# Editing a minibinder against a THIF-type NAD/FAD binding fold protein

The starting design was a 92-residue minibinder that had not settled into any reliable position on its target, a THIF-type NAD/FAD binding fold domain-containing protein from Alteromonadaceae.

Target sequence: MNKALSEQQFVQYYRQILLPEVGEQGQQTLMSQHIMIVGIGGLGTHVAQQLAAAGIGHLHLVDDDKVDMSNLPRQILFNASSVGREKVECAAKEISKLNPDVTVRTYSEKFSEQFAQSLISRHSDVKQACQHNKLMVLDCSDNMPTRQLINAWCARQLIPLVSASVTAFSGQLMVVDAQRMSEAGCYHCVFSAKETLQTCSDMGVLGPMVSVIASMQALTAIRHVLTIGEKDNTLHIFDGLRLIWQSIVRHRDPQCTVCQHWQISPQEPLLSETNSFAQEAYS

Starting binder: SEEEEKIKRMLEKIRKIPQSEFKKHGIKVRINKKEEVLIGIFDKNGLQLLLPAPIKNEEDLDRLRASLGDFKPKHKEKFEIAINIQKKAIHS

Structure prediction before any mutation:
Amino acid sequence: MNKALSEQQFVQYYRQILLPEVGEQGQQTLMSQHIMIVGIGGLGTHVAQQLAAAGIGHLHLVDDDKVDMSNLPRQILFNASSVGREKVECAAKEISKLNPDVTVRTYSEKFSEQFAQSLISRHSDVKQACQHNKLMVLDCSDNMPTRQLINAWCARQLIPLVSASVTAFSGQLMVVDAQRMSEAGCYHCVFSAKETLQTCSDMGVLGPMVSVIASMQALTAIRHVLTIGEKDNTLHIFDGLRLIWQSIVRHRDPQCTVCQHWQISPQEPLLSETNSFAQEAYS
Amino acid sequence: SEEEEKIKRMLEKIRKIPQSEFKKHGIKVRINKKEEVLIGIFDKNGLQLLLPAPIKNEEDLDRLRASLGDFKPKHKEKFEIAINIQKKAIHS
Repeated sequence: MNKALSEQQFVQYYRQILLPEVGEQGQQTLMSQHIMIVGIGGLGTHVAQQLAAAGIGHLHLVDDDKVDMSNLPRQILFNASSVGREKVECAAKEISKLNPDVTVRTYSEKFSEQFAQSLISRHSDVKQACQHNKLMVLDCSDNMPTRQLINAWCARQLIPLVSASVTAFSGQLMVVDAQRMSEAGCYHCVFSAKETLQTCSDMGVLGPMVSVIASMQALTAIRHVLTIGEKDNTLHIFDGLRLIWQSIVRHRDPQCTVCQHWQISPQEPLLSETNSFAQEAYS
Repeated sequence: SEEEEKIKRMLEKIRKIPQSEFKKHGIKVRINKKEEVLIGIFDKNGLQLLLPAPIKNEEDLDRLRASLGDFKPKHKEKFEIAINIQKKAIHS
């Protein structure tokens, strides 16, 4: 395992270490983890702050934008003095104040096909994290083309992906990884690259909605890293007007252009309400 | 209460919909023990999506429709059909 916690680190993370599901070993696991956050806007600033505070050892921040005055109500790492500066640099500065333990790498770039194609070859720390199964991607982007690209790249690289989105009073959250992909598929199995006509930036959104979804995304990342809680193969939807979470059970689309390269081992699923429901439909 | 009776009447109208109305579109609708409406979307390869919908009034079906905006057209179309059939039964 990694090095033992210092006295300062033990004090700093004590309240998390007290949780049996985390412990000292779980905290050390968080400190060795690499998380790439794509999009340092409403979701990304909350997620970066929360993961840094939790002691995720390595954050990779990807965004090509500069801070704008209109960002300030919901992009919590920025303030008036940040306006006009690179988002990733401003975020890295605030994270270093919050938790000097966290190593932050910034990428003032768009997550594009070119970026994705060269990411591992250009950055040895990312390559090493991938080789050791220590890299996870959190998609905090605000447009469908970028979300689809991130999903495709993560699927090809066998990198766990936690995708989230929020518009108005609606939020979405799902996990894609190698284990889930064989049965439940990926982001592209559910969402069309060509269907969405509006982006999150084209719709109104309320700061607390962003905070709720970002907190769930960060929690989901920690749960995945530490292998805690029950795994599910669902798409989570939050209805902010009714204050309820709904779960959509999803299955791999055999015609998915991203997932079609996966070999599906025959699995006889345990009987459940979902499986019983499916069998009744075919009888 | 009066509200509980209204919900029960609505769910009973949904229960009375012949499954053939859904099945011909690759849809199955069932009400579970928690009185949630389960909407299952099928294609030639089997069950693709299963959504439990806590439906207490007709507006809940409209909210469900709104939450599916980013889905693939083939999924959205089937959910729309399922919603419309249920709304029609509620009004009959």

All structures and edit effects were inferred by computation, and none was measured. Each variant was built on, and compared with, the best design so far, called the incumbent. Edits always name binder residues.

## p.Pro73Asn

The p.Pro73Asn variant ranked lower than the starting design and was dropped. It removed a rigid proline from the binder's fourth helix, but neither design had a dependable placement, so contacts could not explain the decline.

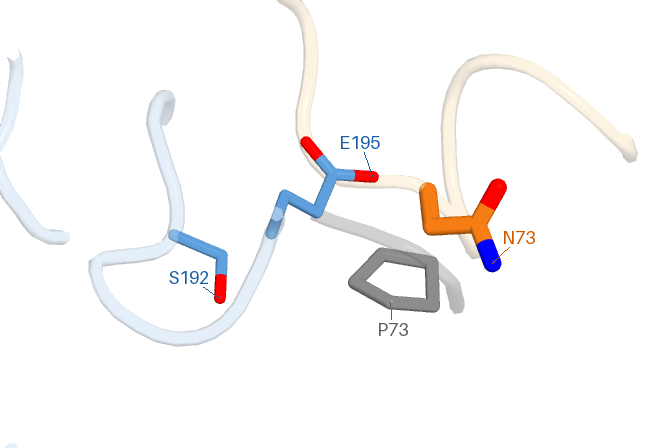
The p.Pro73Asn edit near target Ser192 and Glu195, with the old side chain gray, the new one orange and target residues blue. Each close-up shows one of several predicted models, with close polar atoms joined by dashes; only those that persist from model to model count as bonds in the text.

## p.Pro52Lys and p.Gly69Ser

Together, p.Pro52Lys and p.Gly69Ser ranked far higher, and this variant became the incumbent. The binder now had a defined position. Lys52, in its third strand, made a backbone hydrogen bond with target Ser247 and a salt bridge with target Glu280, while loop residue Ser69 only grazed target Thr196.

Proline lacks the amide hydrogen used in strand pairing, so replacing it plausibly let the strands join. Neither edit was tested alone, however.

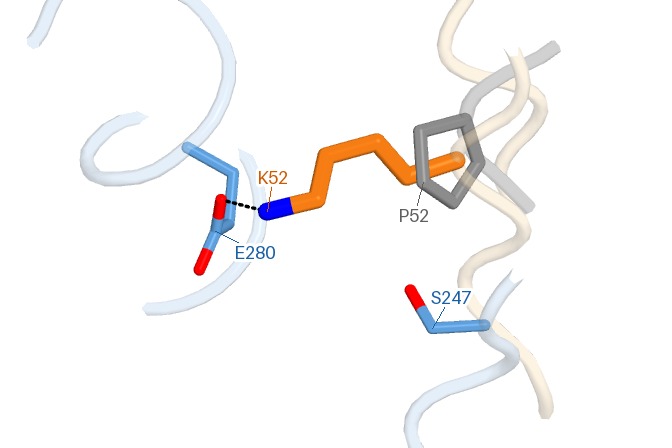
The p.Pro52Lys edit with target Ser247 and Glu280.

## p.Asp70Trp

The calculation disfavored p.Asp70Trp. In a binder loop, Asp70 had rested against target Met144 and Phe191 and shared a backbone hydrogen bond with Ser192. Tryptophan kept that bond and the Phe191 contact but traded Met144 for Gln198. Binder Arg63 also lost its salt bridge to target Asp239, suggesting that the large ring disturbed the fit nearby.

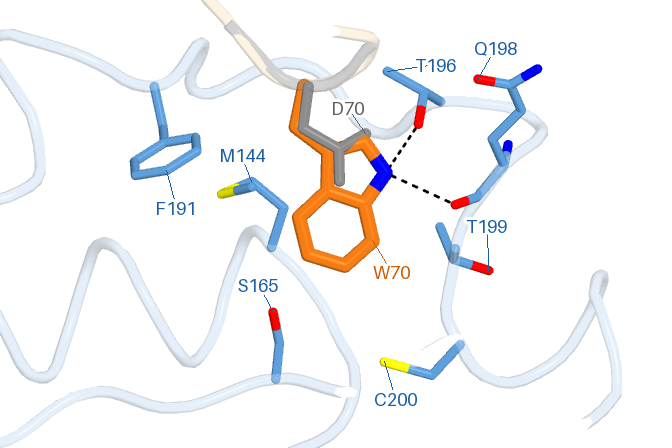
The p.Asp70Trp edit among target residues including Met144, Phe191 and Gln198.

## p.His91Arg

With p.His91Arg, the ranking was essentially unchanged, and the incumbent stayed. Neither side chain at this position in the fourth helix engaged the target consistently, so the added charge had no evident partner.

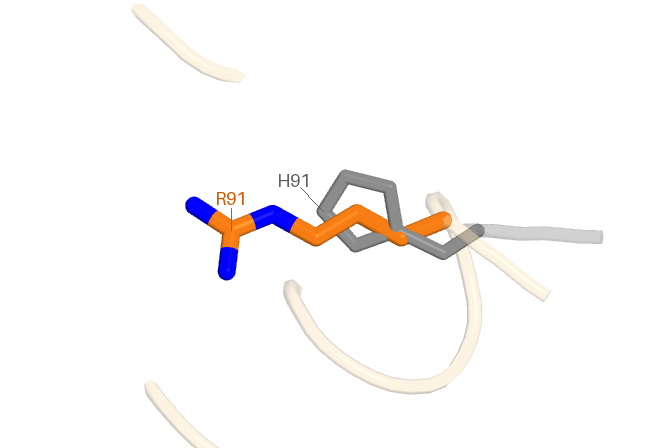
The p.His91Arg edit, with no target residue close enough to draw.

## p.Arg30Ser and p.Leu51Gln

Combining p.Arg30Ser with p.Leu51Gln ranked far worse. Arg30, in the binder's first strand, had lain across target Phe277 and Ala281, whereas the short serine reached only Phe277. In the third strand, Gln51 retained leucine's contact with target Ile248 and added a hydrogen bond to Gln246.

Elsewhere, binder Ser67 gained contact with target Ile237, and the Arg63 salt bridge disappeared. Poorer nonpolar coverage may have outweighed the new hydrogen bond, though the cost could not be divided between the edits.

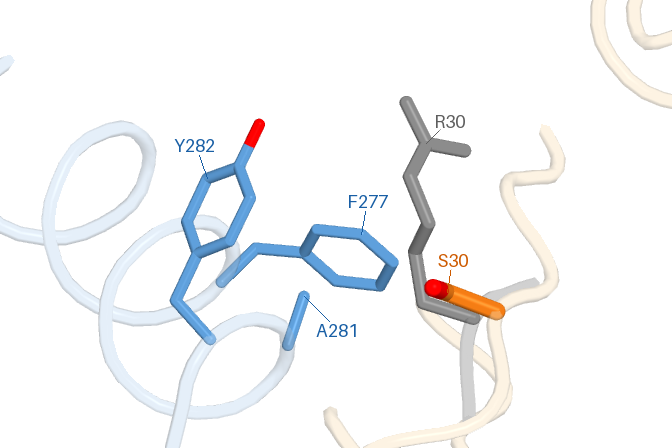
The p.Arg30Ser edit beside target Phe277, Ala281 and Tyr282.

## p.Arg30Lys and p.Phe71Leu

The p.Arg30Lys and p.Phe71Leu variant ranked about level and was not adopted. Lysine, long like arginine, preserved the contacts with target Phe277 and Ala281. Binder loop residue Phe71 had nestled among target Val190, Phe191, Leu235 and Ile248. Leucine reached only Val190 and Phe191, which was apparently enough in this combination.

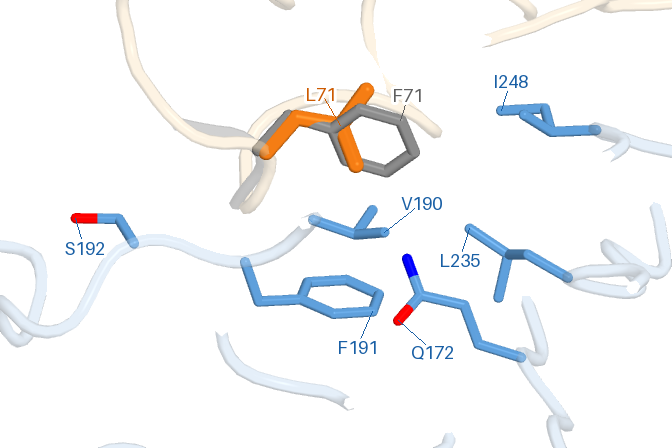
The p.Phe71Leu edit among target Val190, Phe191, Leu235 and Ile248.

## p.Asp70Phe

The p.Asp70Phe variant ranked lower. Phenylalanine maintained the backbone bond to target Ser192 and the contact with Met144 but lost Phe191. Like tryptophan, it failed to touch both neighbors as aspartate had, suggesting that this loop position suited a compact side chain despite the hydrophobic surroundings.

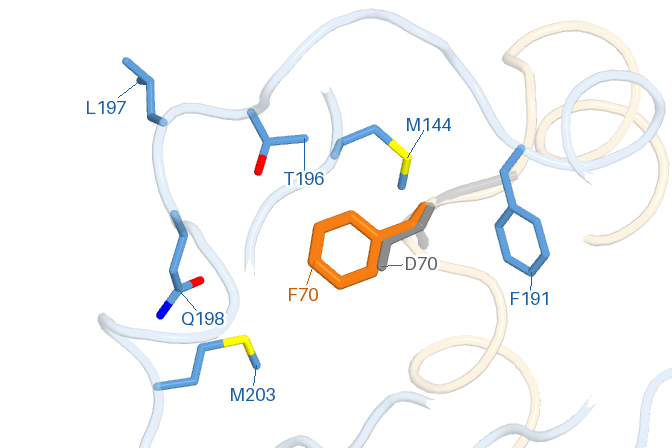
The p.Asp70Phe edit near target Met144, Phe191 and Gln198.

## p.Lys28Val and p.Phe42Gln

Paired, p.Lys28Val and p.Phe42Gln ranked worse. The original residues, in the binder's first and second strands, had both leaned on target Phe277. Valine still did, but the polar glutamine made no lasting contact. Lost aromatic packing was a possible cause, although the shortening at position 28 could also have mattered.

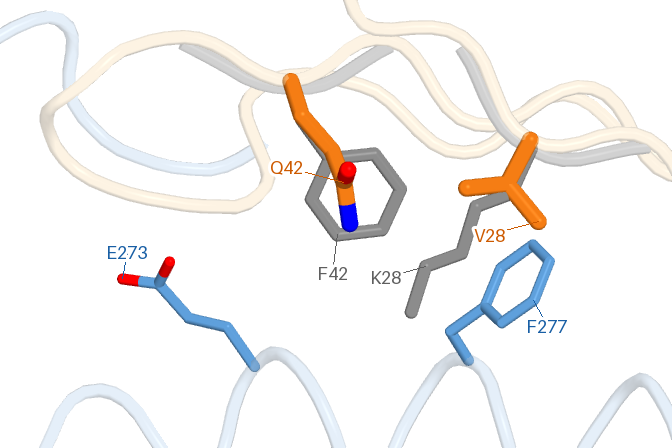
The p.Lys28Val and p.Phe42Gln edits near target Glu273 and Phe277.

## p.Lys72Val

The calculation strongly disfavored p.Lys72Val, and the binder could no longer be placed reliably. From its loop, Lys72 had lain along target His188 and Cys189, hydrogen-bonded to the His188 backbone, paired backbones with Val190 and formed a salt bridge with Asp253. Short, branched valine offered neither the reach nor the charge, so the edit probably removed an anchor.

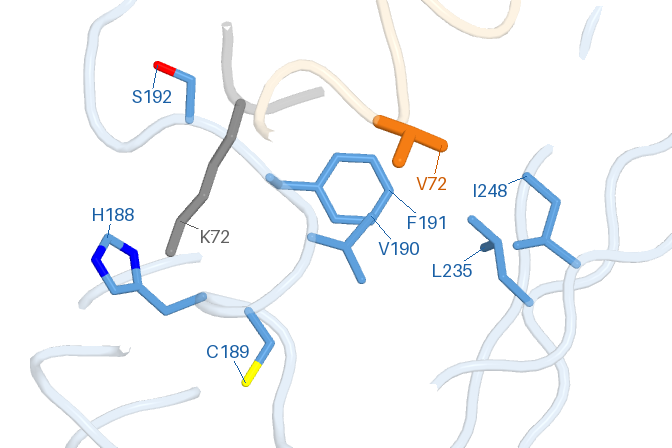
The p.Lys72Val variant laid onto the earlier design's pose, near target His188, Cys189 and Val190.

## p.Arg30Lys and p.Leu49Phe

The ranking hardly moved with p.Arg30Lys and p.Leu49Phe, and neither was kept. In the third strand, Phe49 held leucine's contacts with target Ile248 and Arg250 and also reached Val190. Binder Gln48 gained a hydrogen bond to the backbone of target His251, while Lys30 touched Phe277 but missed Ala281. There seemed to be room for a ring at position 49, without a net benefit here.

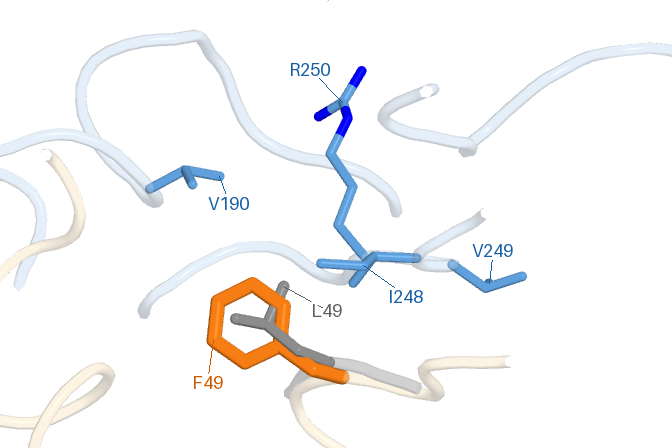
The p.Leu49Phe edit beside target Val190, Ile248 and Arg250.

## p.Asn45Ala and p.Gln48His

A variant carrying p.Asn45Ala and p.Gln48His ranked much like the incumbent, which remained. Binder loop residue Asn45 had sat against target Pro254, whereas alanine merely brushed Pro254 and Glu273. In the third strand, His48 kept glutamine's backbone pairing with target His251, added a hydrogen bond to that backbone and touched Asp253. Small gains and losses may have canceled.

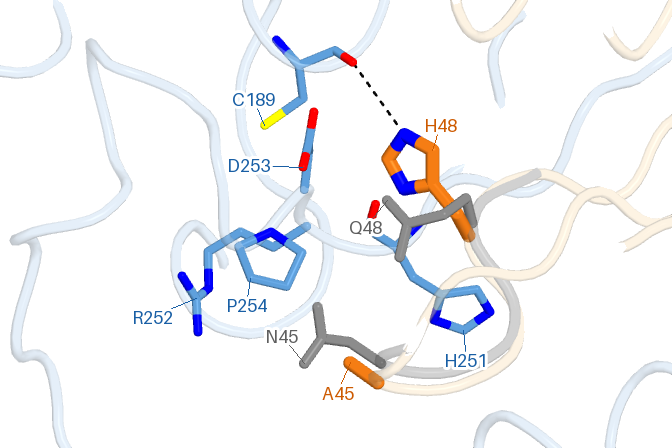
The p.Gln48His and p.Asn45Ala edits near target His251, Asp253 and Pro254.

## p.Phe71Ser

On its own, p.Phe71Ser ranked far lower and left the binder without a trustworthy placement. Small, polar serine could hardly cover the greasy patch formed by target Val190, Phe191, Leu235 and Ile248. Since leucine had been tolerated, the position appeared to need hydrophobic bulk, though not necessarily a ring.

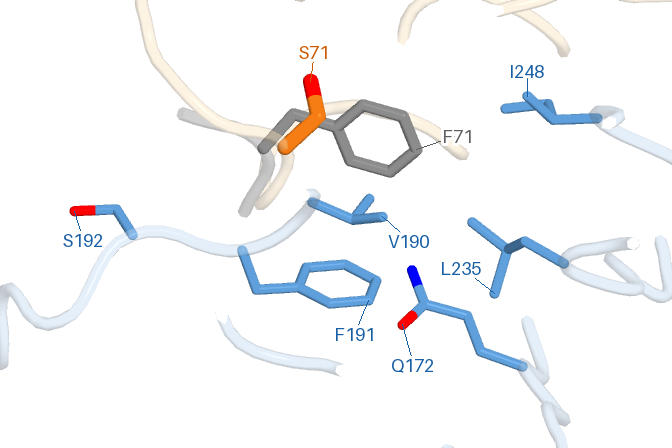
The p.Phe71Ser edit with target Val190, Phe191, Leu235 and Ile248.

## p.Pro54Phe and p.Leu68Tyr

Introducing p.Pro54Phe and p.Leu68Tyr made little difference to the ranking, and both were set aside. Binder loop residue Pro54 had touched target Ile244 and made a backbone hydrogen bond to Arg242. Leu68, in the third helix, had skimmed target Ile237 and Ile248. Neither aromatic replacement found a consistent partner.

The Arg63 salt bridge also went, as did binder Ser67's backbone bond to target Gln172. Perhaps in compensation, binder Gln19 and Ile27 engaged target Tyr282, and binder Phe42 reached target Ala278.

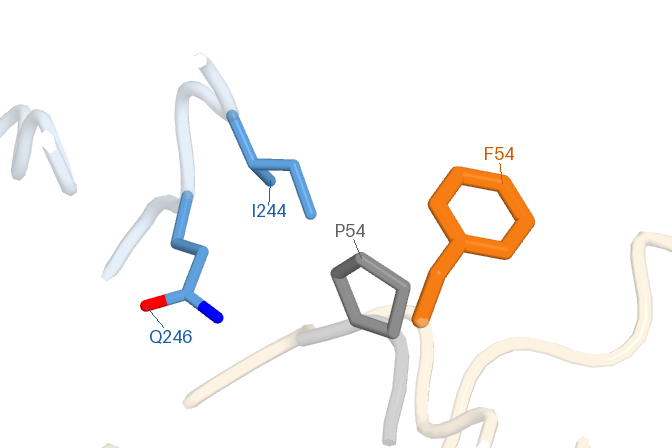
The p.Pro54Phe edit near target Ile244 and Gln246.

## p.Asp60Glu and p.Arg63Lys

The p.Asp60Glu and p.Arg63Lys pair ranked far worse, although both third-helix edits conserved charge. Glu60 retained aspartate's packing and salt bridge with target Arg242. Arg63 had bridged to target Asp239 while lying near the similarly charged Arg242, but lysine engaged neither.

Arginine's broad guanidinium group may have suited Asp239 better. Yet the preceding variant had lost that bridge without a net penalty, so its loss was not a complete explanation.

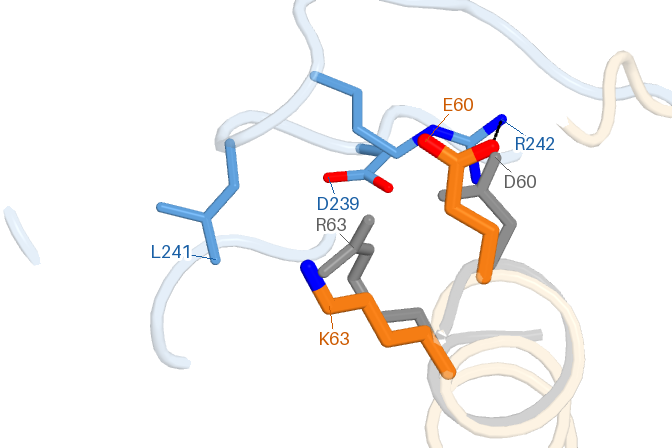
The p.Asp60Glu and p.Arg63Lys edits beside target Asp239, Leu241 and Arg242.

## p.Gln48Arg

The calculation favored p.Gln48Arg, making this variant the new incumbent. Arginine preserved the backbone pairing with target His251, lay against Pro254 and formed a salt bridge with Glu273. Its length and positive charge probably allowed a link that neither glutamine nor histidine had made. Binder Phe42 lost contact with target Phe277, so that contact was dispensable in this setting.

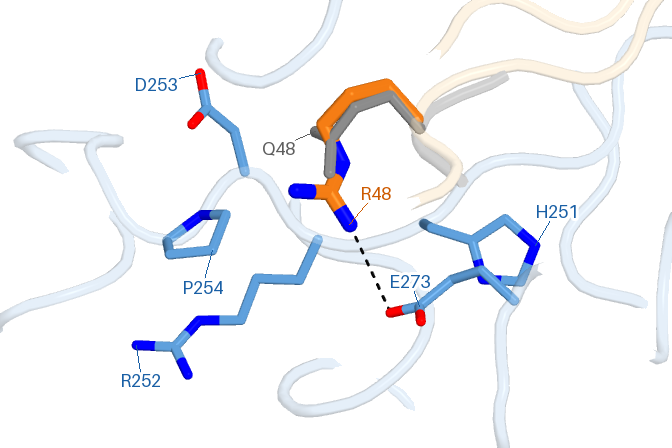
The p.Gln48Arg edit with target His251, Pro254 and Glu273.

## p.Ile39Lys and p.Lys52Ala

With p.Ile39Lys and p.Lys52Ala, the design ranked far lower, and the binder shifted on the target. Ala52 kept neither the backbone bond to target Ser247 nor the salt bridge to Glu280. In the second strand, Ile39 had lightly touched target Phe277, while Lys39 grazed Ser247 instead. Binder Lys28 and Arg30 lost their hold on the target's Phe277 helix.

Alanine can pair in a strand, so the result hinted that the Lys52 side chain mattered too, although Lys39 could have driven the shift.

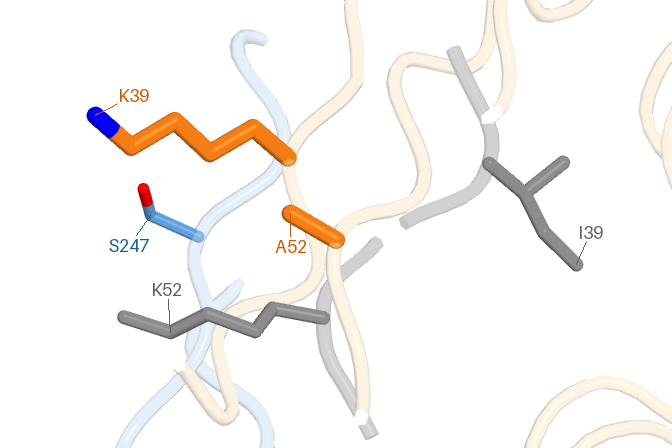
The p.Lys52Ala and p.Ile39Lys edits near target Ser247, with the old binder laid onto the new pose.

## The final design

The best design carried p.Gln48Arg, p.Pro52Lys and p.Gly69Ser. It ranked far higher than the start and had a confidently predicted interface.

Final binder: SEEEEKIKRMLEKIRKIPQSEFKKHGIKVRINKKEEVLIGIFDKNGLRLLLKAPIKNEEDLDRLRASLSDFKPKHKEKFEIAINIQKKAIHS

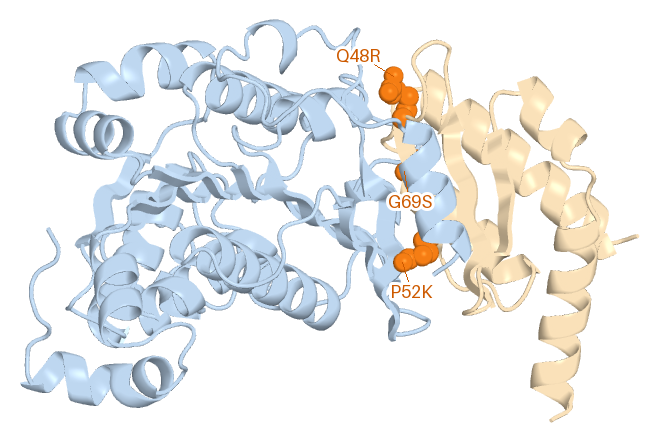
The whole final complex, with the target pale blue, the binder pale orange and side chains that differ from the start as orange spheres.

## What this target wants from a binder

The predictions favored a binder strand whose residues 48, 50 and 52 paired backbones with target His251, Val249 and Ser247. Long, positive side chains suited its ends, with Arg48 reaching target Glu273 and Lys52 reaching Glu280. Between them, hydrophobic binder residues 49 and 51 covered target Ile248, while Leu38, Leu50 and a long side chain at 30 met target Phe277.

In the binder loop, the calculation preferred compact Asp70, a sizable hydrophobic residue at 71 for the target's Val190 and Phe191 patch, and Lys72 stretching to target Asp253. It also favored keeping binder Asp60 and Arg63 together, opposite target Arg242 and Asp239.

The clearest things to avoid were aromatic rings at 70, a small polar residue at 71 and a short, uncharged one at 72. Paired edits also cautioned against proline or alanine at 52, and against combining a short residue at 30 with a polar one at 51.